# An antibody Fv on the helix and strand surface of an SCP2 domain

The surface covered by this antibody belonged to an SCP2 domain-containing protein from Chloroflexota. It comprised two helical stretches, a short length of strand and the adjoining loops, with nonpolar side chains lying among glutamines and basic residues.

Target sequence: MADIVPYLERIRAHFELPETREAFRGFARTIQFIITDLRRNFVLSIAQDGSATLTEETLPQPDITFTTSSDTLAGILDGTVNPQLALITRKLKVSGKMEDLAKLQKLF

Starting Fv: VH: EVTLKESGPALVKPTQTLTLTCTFSGFLFITIFWMLGWIRQPPGKALEWLANIFYWDPKLYNPSLKNRLTISKDTSKNQVVLTMTNMDPVDTATYYCARLFLDGYDVWGQGTMVTVSS VL: DIQMTQSPSSLSASVGDRVTITCLASEDIDDDLAWYQQKPGKAPKLLIYAADKLESGVPSRFSGSGSGTDYTLTISSLQPEDFATYYCQQNRGLPWTFGGGTKVEIK

In silico complex, binder last:
Amino acid sequence: MADIVPYLERIRAHFELPETREAFRGFARTIQFIITDLRRNFVLSIAQDGSATLTEETLPQPDITFTTSSDTLAGILDGTVNPQLALITRKLKVSGKMEDLAKLQKLF
Amino acid sequence: EVTLKESGPALVKPTQTLTLTCTFSGFLFITIFWMLGWIRQPPGKALEWLANIFYWDPKLYNPSLKNRLTISKDTSKNQVVLTMTNMDPVDTATYYCARLFLDGYDVWGQGTMVTVSS
Amino acid sequence: DIQMTQSPSSLSASVGDRVTITCLASEDIDDDLAWYQQKPGKAPKLLIYAADKLESGVPSRFSGSGSGTDYTLTISSLQPEDFATYYCQQNRGLPWTFGGGTKVEIK
Repeated sequence: MADIVPYLERIRAHFELPETREAFRGFARTIQFIITDLRRNFVLSIAQDGSATLTEETLPQPDITFTTSSDTLAGILDGTVNPQLALITRKLKVSGKMEDLAKLQKLF
Repeated sequence: EVTLKESGPALVKPTQTLTLTCTFSGFLFITIFWMLGWIRQPPGKALEWLANIFYWDPKLYNPSLKNRLTISKDTSKNQVVLTMTNMDPVDTATYYCARLFLDGYDVWGQGTMVTVSS
Repeated sequence: DIQMTQSPSSLSASVGDRVTITCLASEDIDDDLAWYQQKPGKAPKLLIYAADKLESGVPSRFSGSGSGTDYTLTISSLQPEDFATYYCQQNRGLPWTFGGGTKVEIK
């Protein structure tokens, strides 16, 4: 099991970069991370101004959901797990609108 | 607005190699969230998955056919190409290009009928 | 390979009827199941993904349910345009496999 909070915080902190904040201006969305092995859920909330906050909570209707184990998410973010293979093998499950997901891929 | 169109020969002789091209438009292929693939349907029969390709590789093949299949892409032309060797009359089918978005094939081409006969 | 068994293979129903189509997987597929509609001479059209999620633009009379190995497509009030063959497809394990289809005929 990986301690996932530092990894999720790396994602949130990326929104402190001026380029990221400008790229996501007007993209107010909620992104839920369901961490299956830890039984913990986190929400990254992107505000209209392109800033982001991270909270430990569960939303009933998030705009985007990633469902995965702590080790799989850590491996994706560390570059040791191929995210495309994780999707095929169902180690990573994703829901959301295609245009929203296409926007998000700039973070990977 | 998103479209897929199959092209290739409608008639192929036994033992020949089939080459099918799928031309796509209306989306950018640079992503981890969708892939393009090929599915076939013999007349009056069920659908059979053949192959899929991601932008960054890997390539995925139906294991029962993998020694006969090659899938490739030319993203500068918005094309995905399927090659199938040693065609046989049992391979007569409609061949579809389709986009897999996460959990389902959400966009399909019209299909192209390929007949394999002498 | 994961085998998908659809039943019935065909059915006839009247406009307004509730129609139910069943798909059985040979092993647990954890809701990794899609439903497609195919009209004669046309490509399949995605109706339901992830077992119970309705694809954009699909009428709400279509719904999916089930879990584990047992999955169901329901048409709550059959319409004349629903004459078609319906297929389930698992995307849990390679090779991805389809059910044999259910032909729905309108009386």

All structures and binding outcomes described here came from computation, and none was measured. Binder residues carry the prefix H: or L: for the heavy or light chain, and residues without a prefix belong to the target. Numbering is sequential along each chain. Each round applied one or more swaps to the running best, initially the starting Fv, and was judged against it.

## The heavy-chain loops over the helices, and their light-chain neighbours

Round 1 made the swap H:Trp56Asn in CDR-H2, where the tryptophan only grazed Gln84. The variant was predicted to bind far more tightly and became the running best. The asparagine formed a hydrogen bond with Gln84, and neighbouring H:Tyr55 gained one with Gln105. A compact polar side chain probably suited the glutamine better than a bulky ring that made little contact.

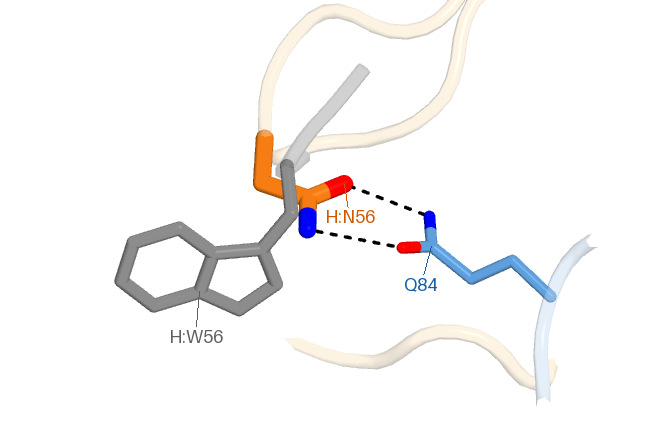
H:Trp56Asn beside Gln84, with the old side chain in gray, the new one in orange and target residues in blue. The close-ups each come from a single predicted structure, whose polar contacts are dashed; some don't hold up in repeat predictions, and the text doesn't count them.

Round 2 tried H:Phe54Tyr/H:Asn56Ser. The phenylalanine lay against Gln84 and Ile88, and the asparagine was hydrogen-bonded to Gln84. The pair gave a much poorer predicted binder. Tyrosine kept the same partners and serine still bonded to Gln84, but among other shifts H:Tyr55 lost its bond to Gln105. That loss, or a hydroxyl near nonpolar Ile88, may have been costly, though neither swap could be singled out.

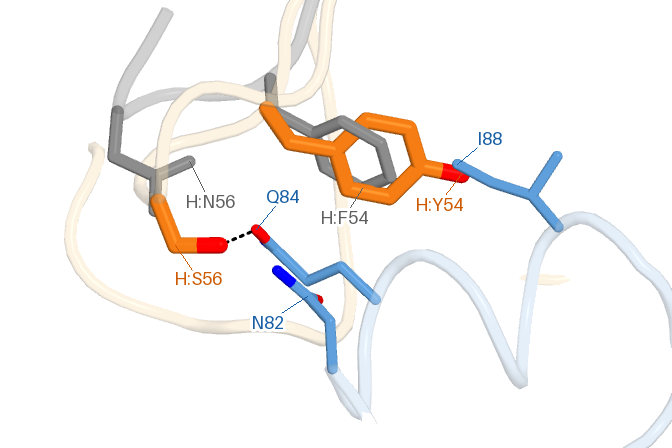
H:Phe54Tyr/H:Asn56Ser with Asn82, Gln84 and Ile88.

In round 3, H:Trp34Tyr/L:Asp32Ser replaced a CDR-H1 tryptophan resting on Met98 and a CDR-L1 aspartate salt-bridged to Arg90 and Lys93. This design was predicted to bind more weakly. The tyrosine stayed on Met98, whereas the serine scarcely reached either basic residue. Lost charge pairing was a plausible cause, although the heavy-chain swap could have contributed.

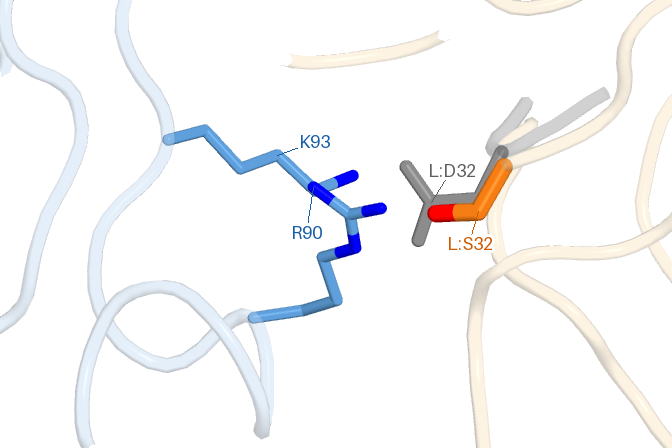
L:Asp32Ser beside Arg90 and Lys93.

Round 4 applied H:Thr31Asn to a CDR-H1 threonine that sat against Gln105. The result was a poorer predicted binder. The asparagine leaned on Ala102 instead, H:Ile32 lost a contact with Leu87, and the bond from H:Tyr55 to Gln105 disappeared. The swap appeared to unsettle the fit of nearby residues.

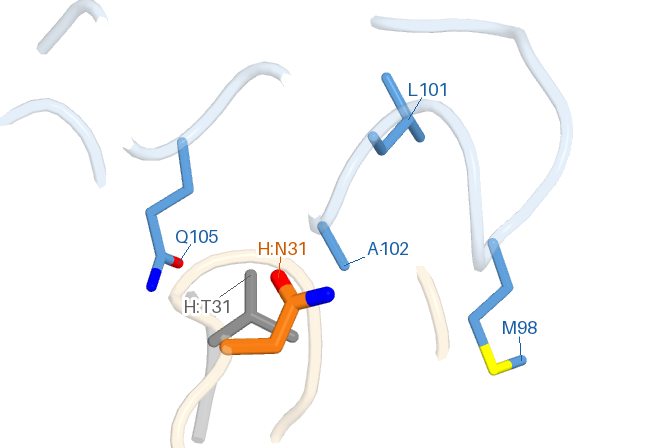
H:Thr31Asn with Met98, Leu101, Ala102 and Gln105.

Round 5 combined H:Pro58Leu/L:Asn91Leu, in CDR-H2 and CDR-L3. The old residues made only glancing contact, the proline with Gln84 and the asparagine with Arg90. This was a better predicted binder, and both swaps entered the running best. H:Leu58 settled against Gln84, while L:Leu91 remained at the fringe of Arg90. The added heavy-chain packing offered the simplest explanation, but neither swap was tested alone.

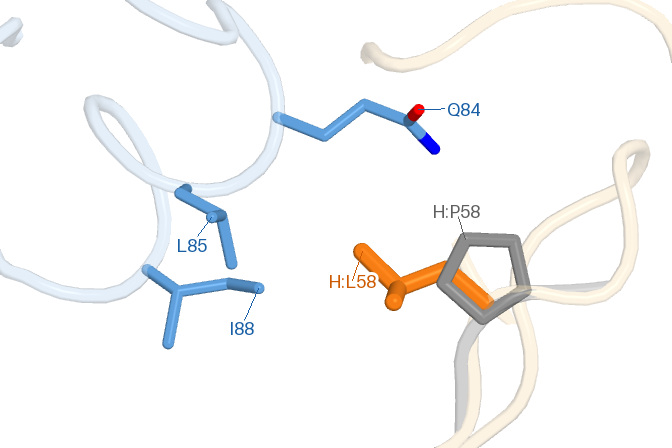
H:Pro58Leu with Gln84, Leu85 and Ile88.

Round 6 introduced H:Ile30Met/H:Asn56Asp, at residues that made a backbone hydrogen bond to Gln105 and a hydrogen bond to Gln84, respectively. The Fv was predicted to bind more weakly. With methionine the bond to Gln105 was gone, while aspartate kept the link to Gln84. The cost could have come from the missing bond or from drawing a charged group out of water to face a neutral partner.

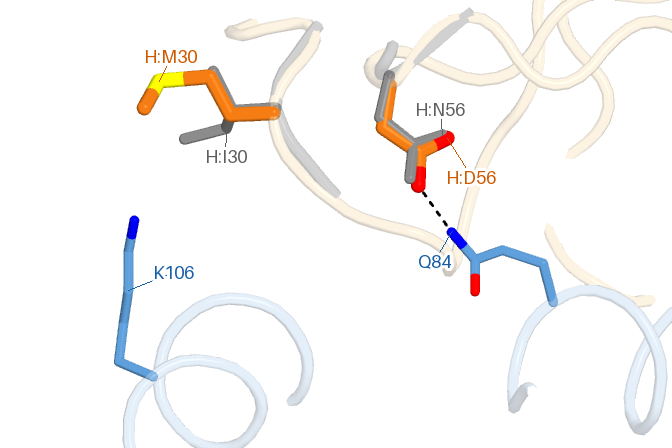
H:Ile30Met/H:Asn56Asp with Gln84 and Lys106.

In round 7, H:Ile32Thr altered a CDR-H1 residue that nestled against Pro83, Gln84 and Leu87 and bonded through its backbone to Gln105. A poorer predicted binder resulted. Threonine kept the backbone bond and added a hydrogen bond to Gln84, but gave up Pro83 and Leu87. Nonpolar coverage here seemed to be worth more than the extra polar interaction.

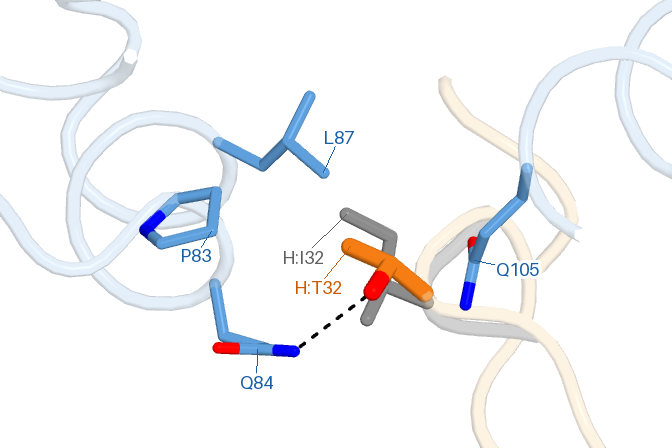
H:Ile32Thr among Pro83, Gln84, Leu87 and Gln105.

## The strand and the adjoining helices

Round 8 tested H:Leu102His/L:Asp32Leu. The CDR-H3 leucine covered Val94 in the strand and Leu101 in a helix, and the aspartate paired with Arg90 and Lys93. The variant was predicted to bind far more weakly. Histidine turned to Ser95 and the backbone of Gly96. The new light-chain leucine touched Arg90 but could form no salt bridge, and L:Asp30 lost its backbone bond to Lys93. Hydrophobic packing and charge pairing were disrupted together, so either might have dominated.

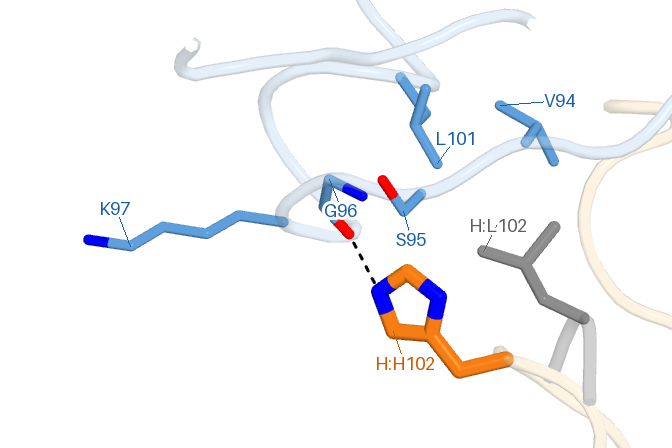
H:Leu102His with Val94, Ser95, Gly96, Lys97 and Leu101.

Round 9 made H:Thr31Ile/H:Leu60Ile, where the threonine lay on Gln105 and the CDR-H2 leucine on Ile88. The design was a poorer predicted binder. Each isoleucine kept the old partner, and H:Ile31 also reached Ala102, but H:Ile32 parted from Leu87. That loss echoed round 4 and suggested a disturbed CDR-H1, although this round could not separate the swaps.

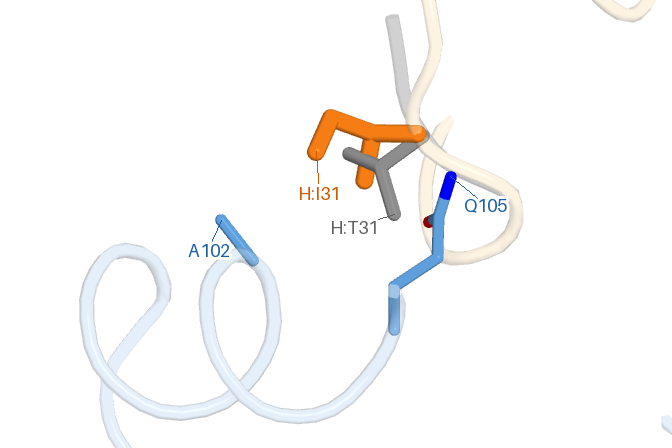
H:Thr31Ile beside Ala102 and Gln105.

In round 10, H:Thr31Ala/H:Arg99Trp changed the same threonine on Gln105 and a CDR-H3 arginine lying against Met98. The pair was predicted to bind much more weakly. Alanine made a backbone bond to Gln105 and tryptophan retained Met98. Although H:Ile30 gained contacts, H:Trp34 came off Met98 and H:Leu58 off Gln84. Crowding by the new ring was one possible cause, and loss of the threonine side chain another.

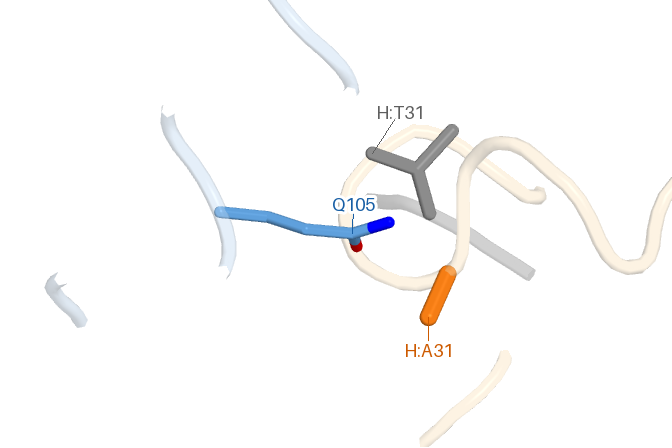
H:Thr31Ala beside Gln105.

Round 11 added a hydroxyl, through H:Phe33Tyr, to a CDR-H1 ring seated on Val94 and Leu101. Predicted binding was essentially unchanged, and the running best kept phenylalanine. Tyrosine held the same partners and also touched Leu87. The ring common to both residues probably supplied the useful packing.

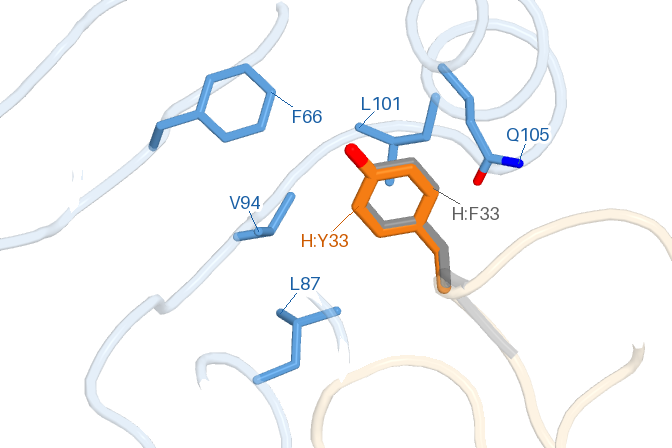
H:Phe33Tyr with Phe66, Leu87, Val94, Leu101 and Gln105.

Round 12 brought in H:Thr31His/H:Leu58Gln, replacing side chains that rested on Gln105 and Gln84, respectively. It produced a far poorer predicted binder. Histidine formed hydrogen bonds with Gln105 and, through the backbone, Gln84, while glutamine bonded to Asn82 and moved onto Leu85. Such bonds replace ones already made with water, and they may not have repaid the lost packing. The share due to each swap remained unknown.

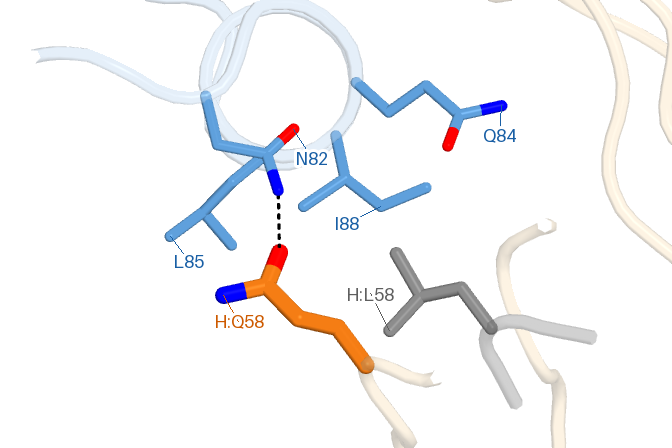
H:Leu58Gln with Asn82, Gln84, Leu85 and Ile88.

In round 13, H:Phe54Glu put an acid in place of the ring spanning Gln84 and Ile88. The Fv was predicted to bind far more weakly. Glutamate kept only Gln84, and H:Leu58 shifted from Gln84 to Ile88. A carboxylate was probably a poor substitute beside a nonpolar patch of helix.

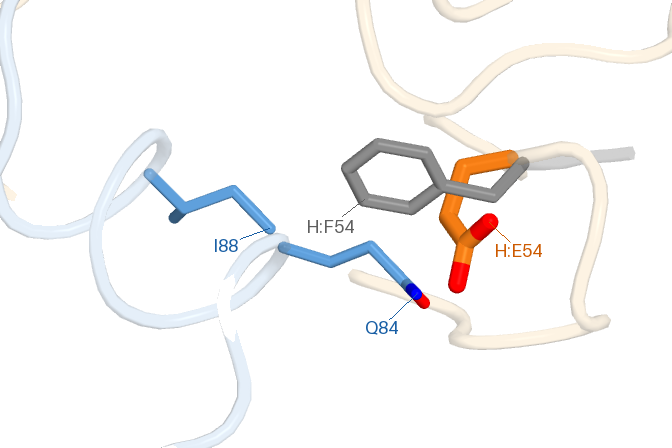
H:Phe54Glu beside Gln84 and Ile88.

Round 14 examined H:Thr31Ile alone, again replacing the threonine against Gln105. This was a much poorer predicted binder. As in round 9, isoleucine contacted Ala102 and Gln105 while H:Ile32 lost Leu87, so this swap was sufficient to disturb its neighbour. The contacts did not reveal why the penalty had been smaller with H:Leu60Ile present.

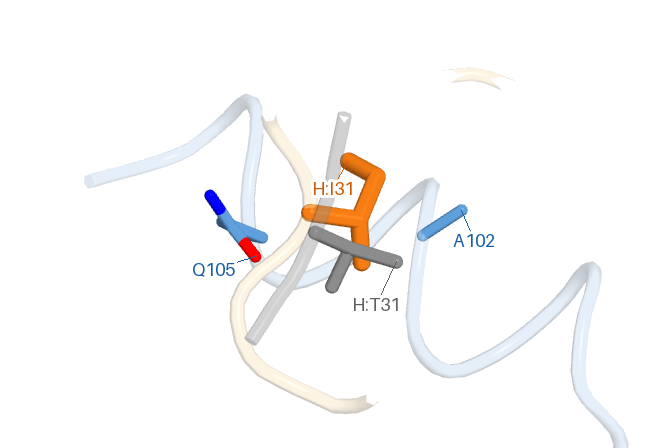
H:Thr31Ile with Ala102 and Gln105.

## The surface around Met98

Round 15 made H:Phe101Arg in CDR-H3, where the ring covered Met98 and Leu101. The design was predicted to bind much more weakly. Arginine touched Met98 but not Leu101, H:Arg99 left Met98, and the salt bridge from H:Asp103 to Arg90 broke. A positive charge on this hydrophobic patch likely fitted badly and displaced other parts of the loop.

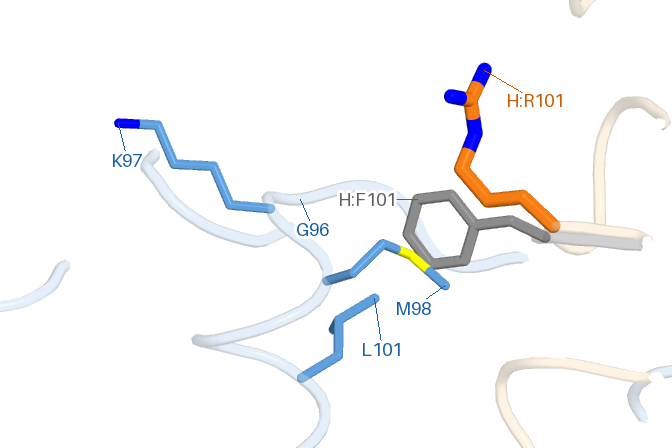
H:Phe101Arg with Gly96, Lys97, Met98 and Leu101.

In round 16, H:Trp34Ile replaced the tryptophan lying across Met98 and Ala102. The variant was predicted to bind more tightly and became the running best. Isoleucine kept only Met98, while adjacent H:Phe33 gained Leu87. A smaller aliphatic side chain may have let CDR-H1 seat more comfortably. The Leu87 contact alone seemed an incomplete explanation, since a similar gain in round 11 had brought no benefit.

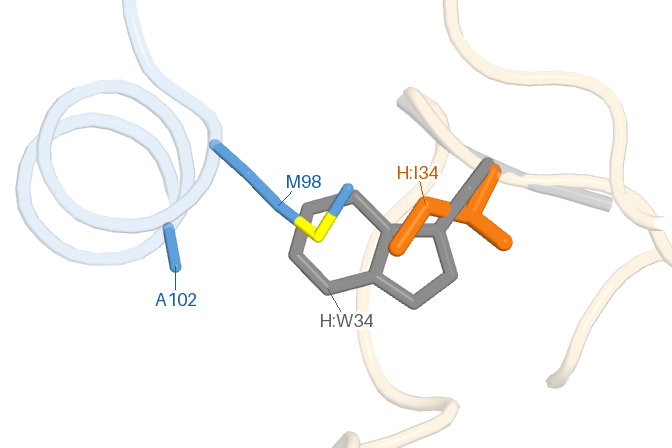
H:Trp34Ile beside Met98 and Ala102.

## The light chain at Arg90 and Lys93

Round 17 tried L:Arg92Phe in CDR-L3, where the arginine lay against Arg90 and close to the similarly charged Lys93. The variant was predicted to bind about as tightly as the running best and was not carried forward. Phenylalanine only brushed Ile88 and Arg90. Any relief of repulsion may have been offset by lost packing.

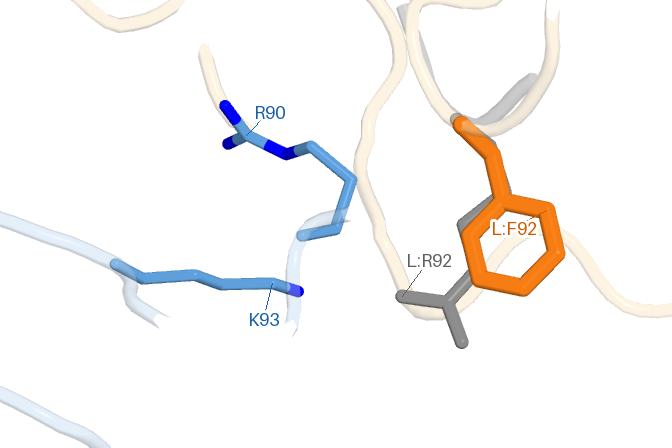
L:Arg92Phe beside Arg90 and Lys93.

Round 18 applied L:Arg92Tyr to the same arginine next to Arg90 and Lys93. Predicted binding again held roughly level, and the arginine stayed. Tyrosine likewise made only marginal contact with Ile88 and Arg90, which suggested that neither ring found a useful surface from this position.

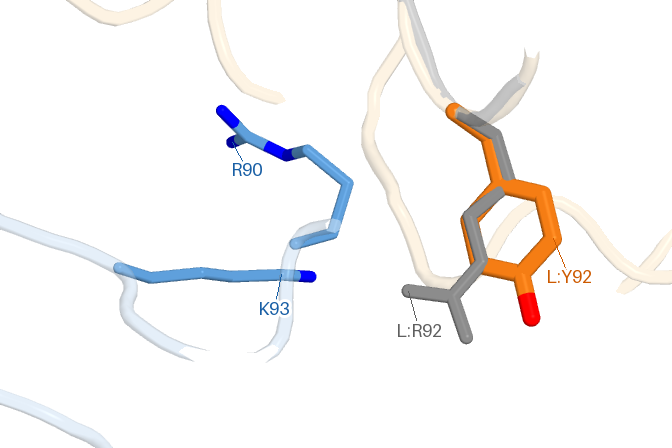
L:Arg92Tyr beside Arg90 and Lys93.

## The interface as a whole

The best design overall came from round 16 and carried H:Trp34Ile/H:Trp56Asn/H:Pro58Leu/L:Asn91Leu. It was predicted to bind far more tightly than the starting Fv, and its interface was modelled with confidence.

Final Fv: VH: EVTLKESGPALVKPTQTLTLTCTFSGFLFITIFIMLGWIRQPPGKALEWLANIFYNDLKLYNPSLKNRLTISKDTSKNQVVLTMTNMDPVDTATYYCARLFLDGYDVWGQGTMVTVSS VL: DIQMTQSPSSLSASVGDRVTITCLASEDIDDDLAWYQQKPGKAPKLLIYAADKLESGVPSRFSGSGSGTDYTLTISSLQPEDFATYYCQQLRGLPWTFGGGTKVEIK

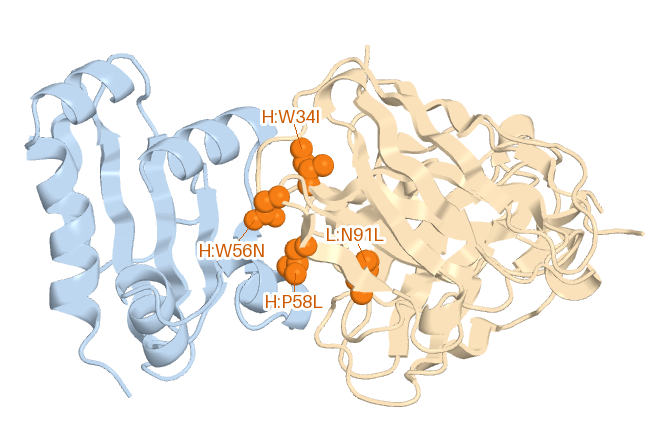
The whole final complex, with the target in pale blue, the binder in pale orange and side chains that differ from the start as orange spheres.

The predictions favored nonpolar cover for the target's nonpolar patches: H:Ile32 on Pro83 and Leu87, H:Phe54 on Ile88, and H:Phe101 on Met98 and Leu101. A lone polar or charged replacement at any of these weakened predicted binding. Either phenylalanine or tyrosine served at H:33 over Val94 and Leu101, and isoleucine was preferred to tryptophan at H:34 on Met98. Support for leucine at H:58, H:102 and L:91 came only from paired swaps.

At the target's glutamines, the predictions favored small polar residues of a particular shape. Asparagine at H:56, hydrogen-bonded to Gln84, gave the largest gain, and every variant that replaced H:Thr31 beside Gln105 fared worse. Arg90 and Lys93 appeared to call for acidic partners, supplied by L:Asp30, L:Asp32 and H:Asp103, although none of these was swapped alone. Nearby L:92 tolerated arginine, phenylalanine or tyrosine about equally.

The changes to avoid, on these predictions, were placing charge on the hydrophobic patches, enlarging H:31, removing the acid at L:32 and trading nonpolar packing for additional hydrogen bonds.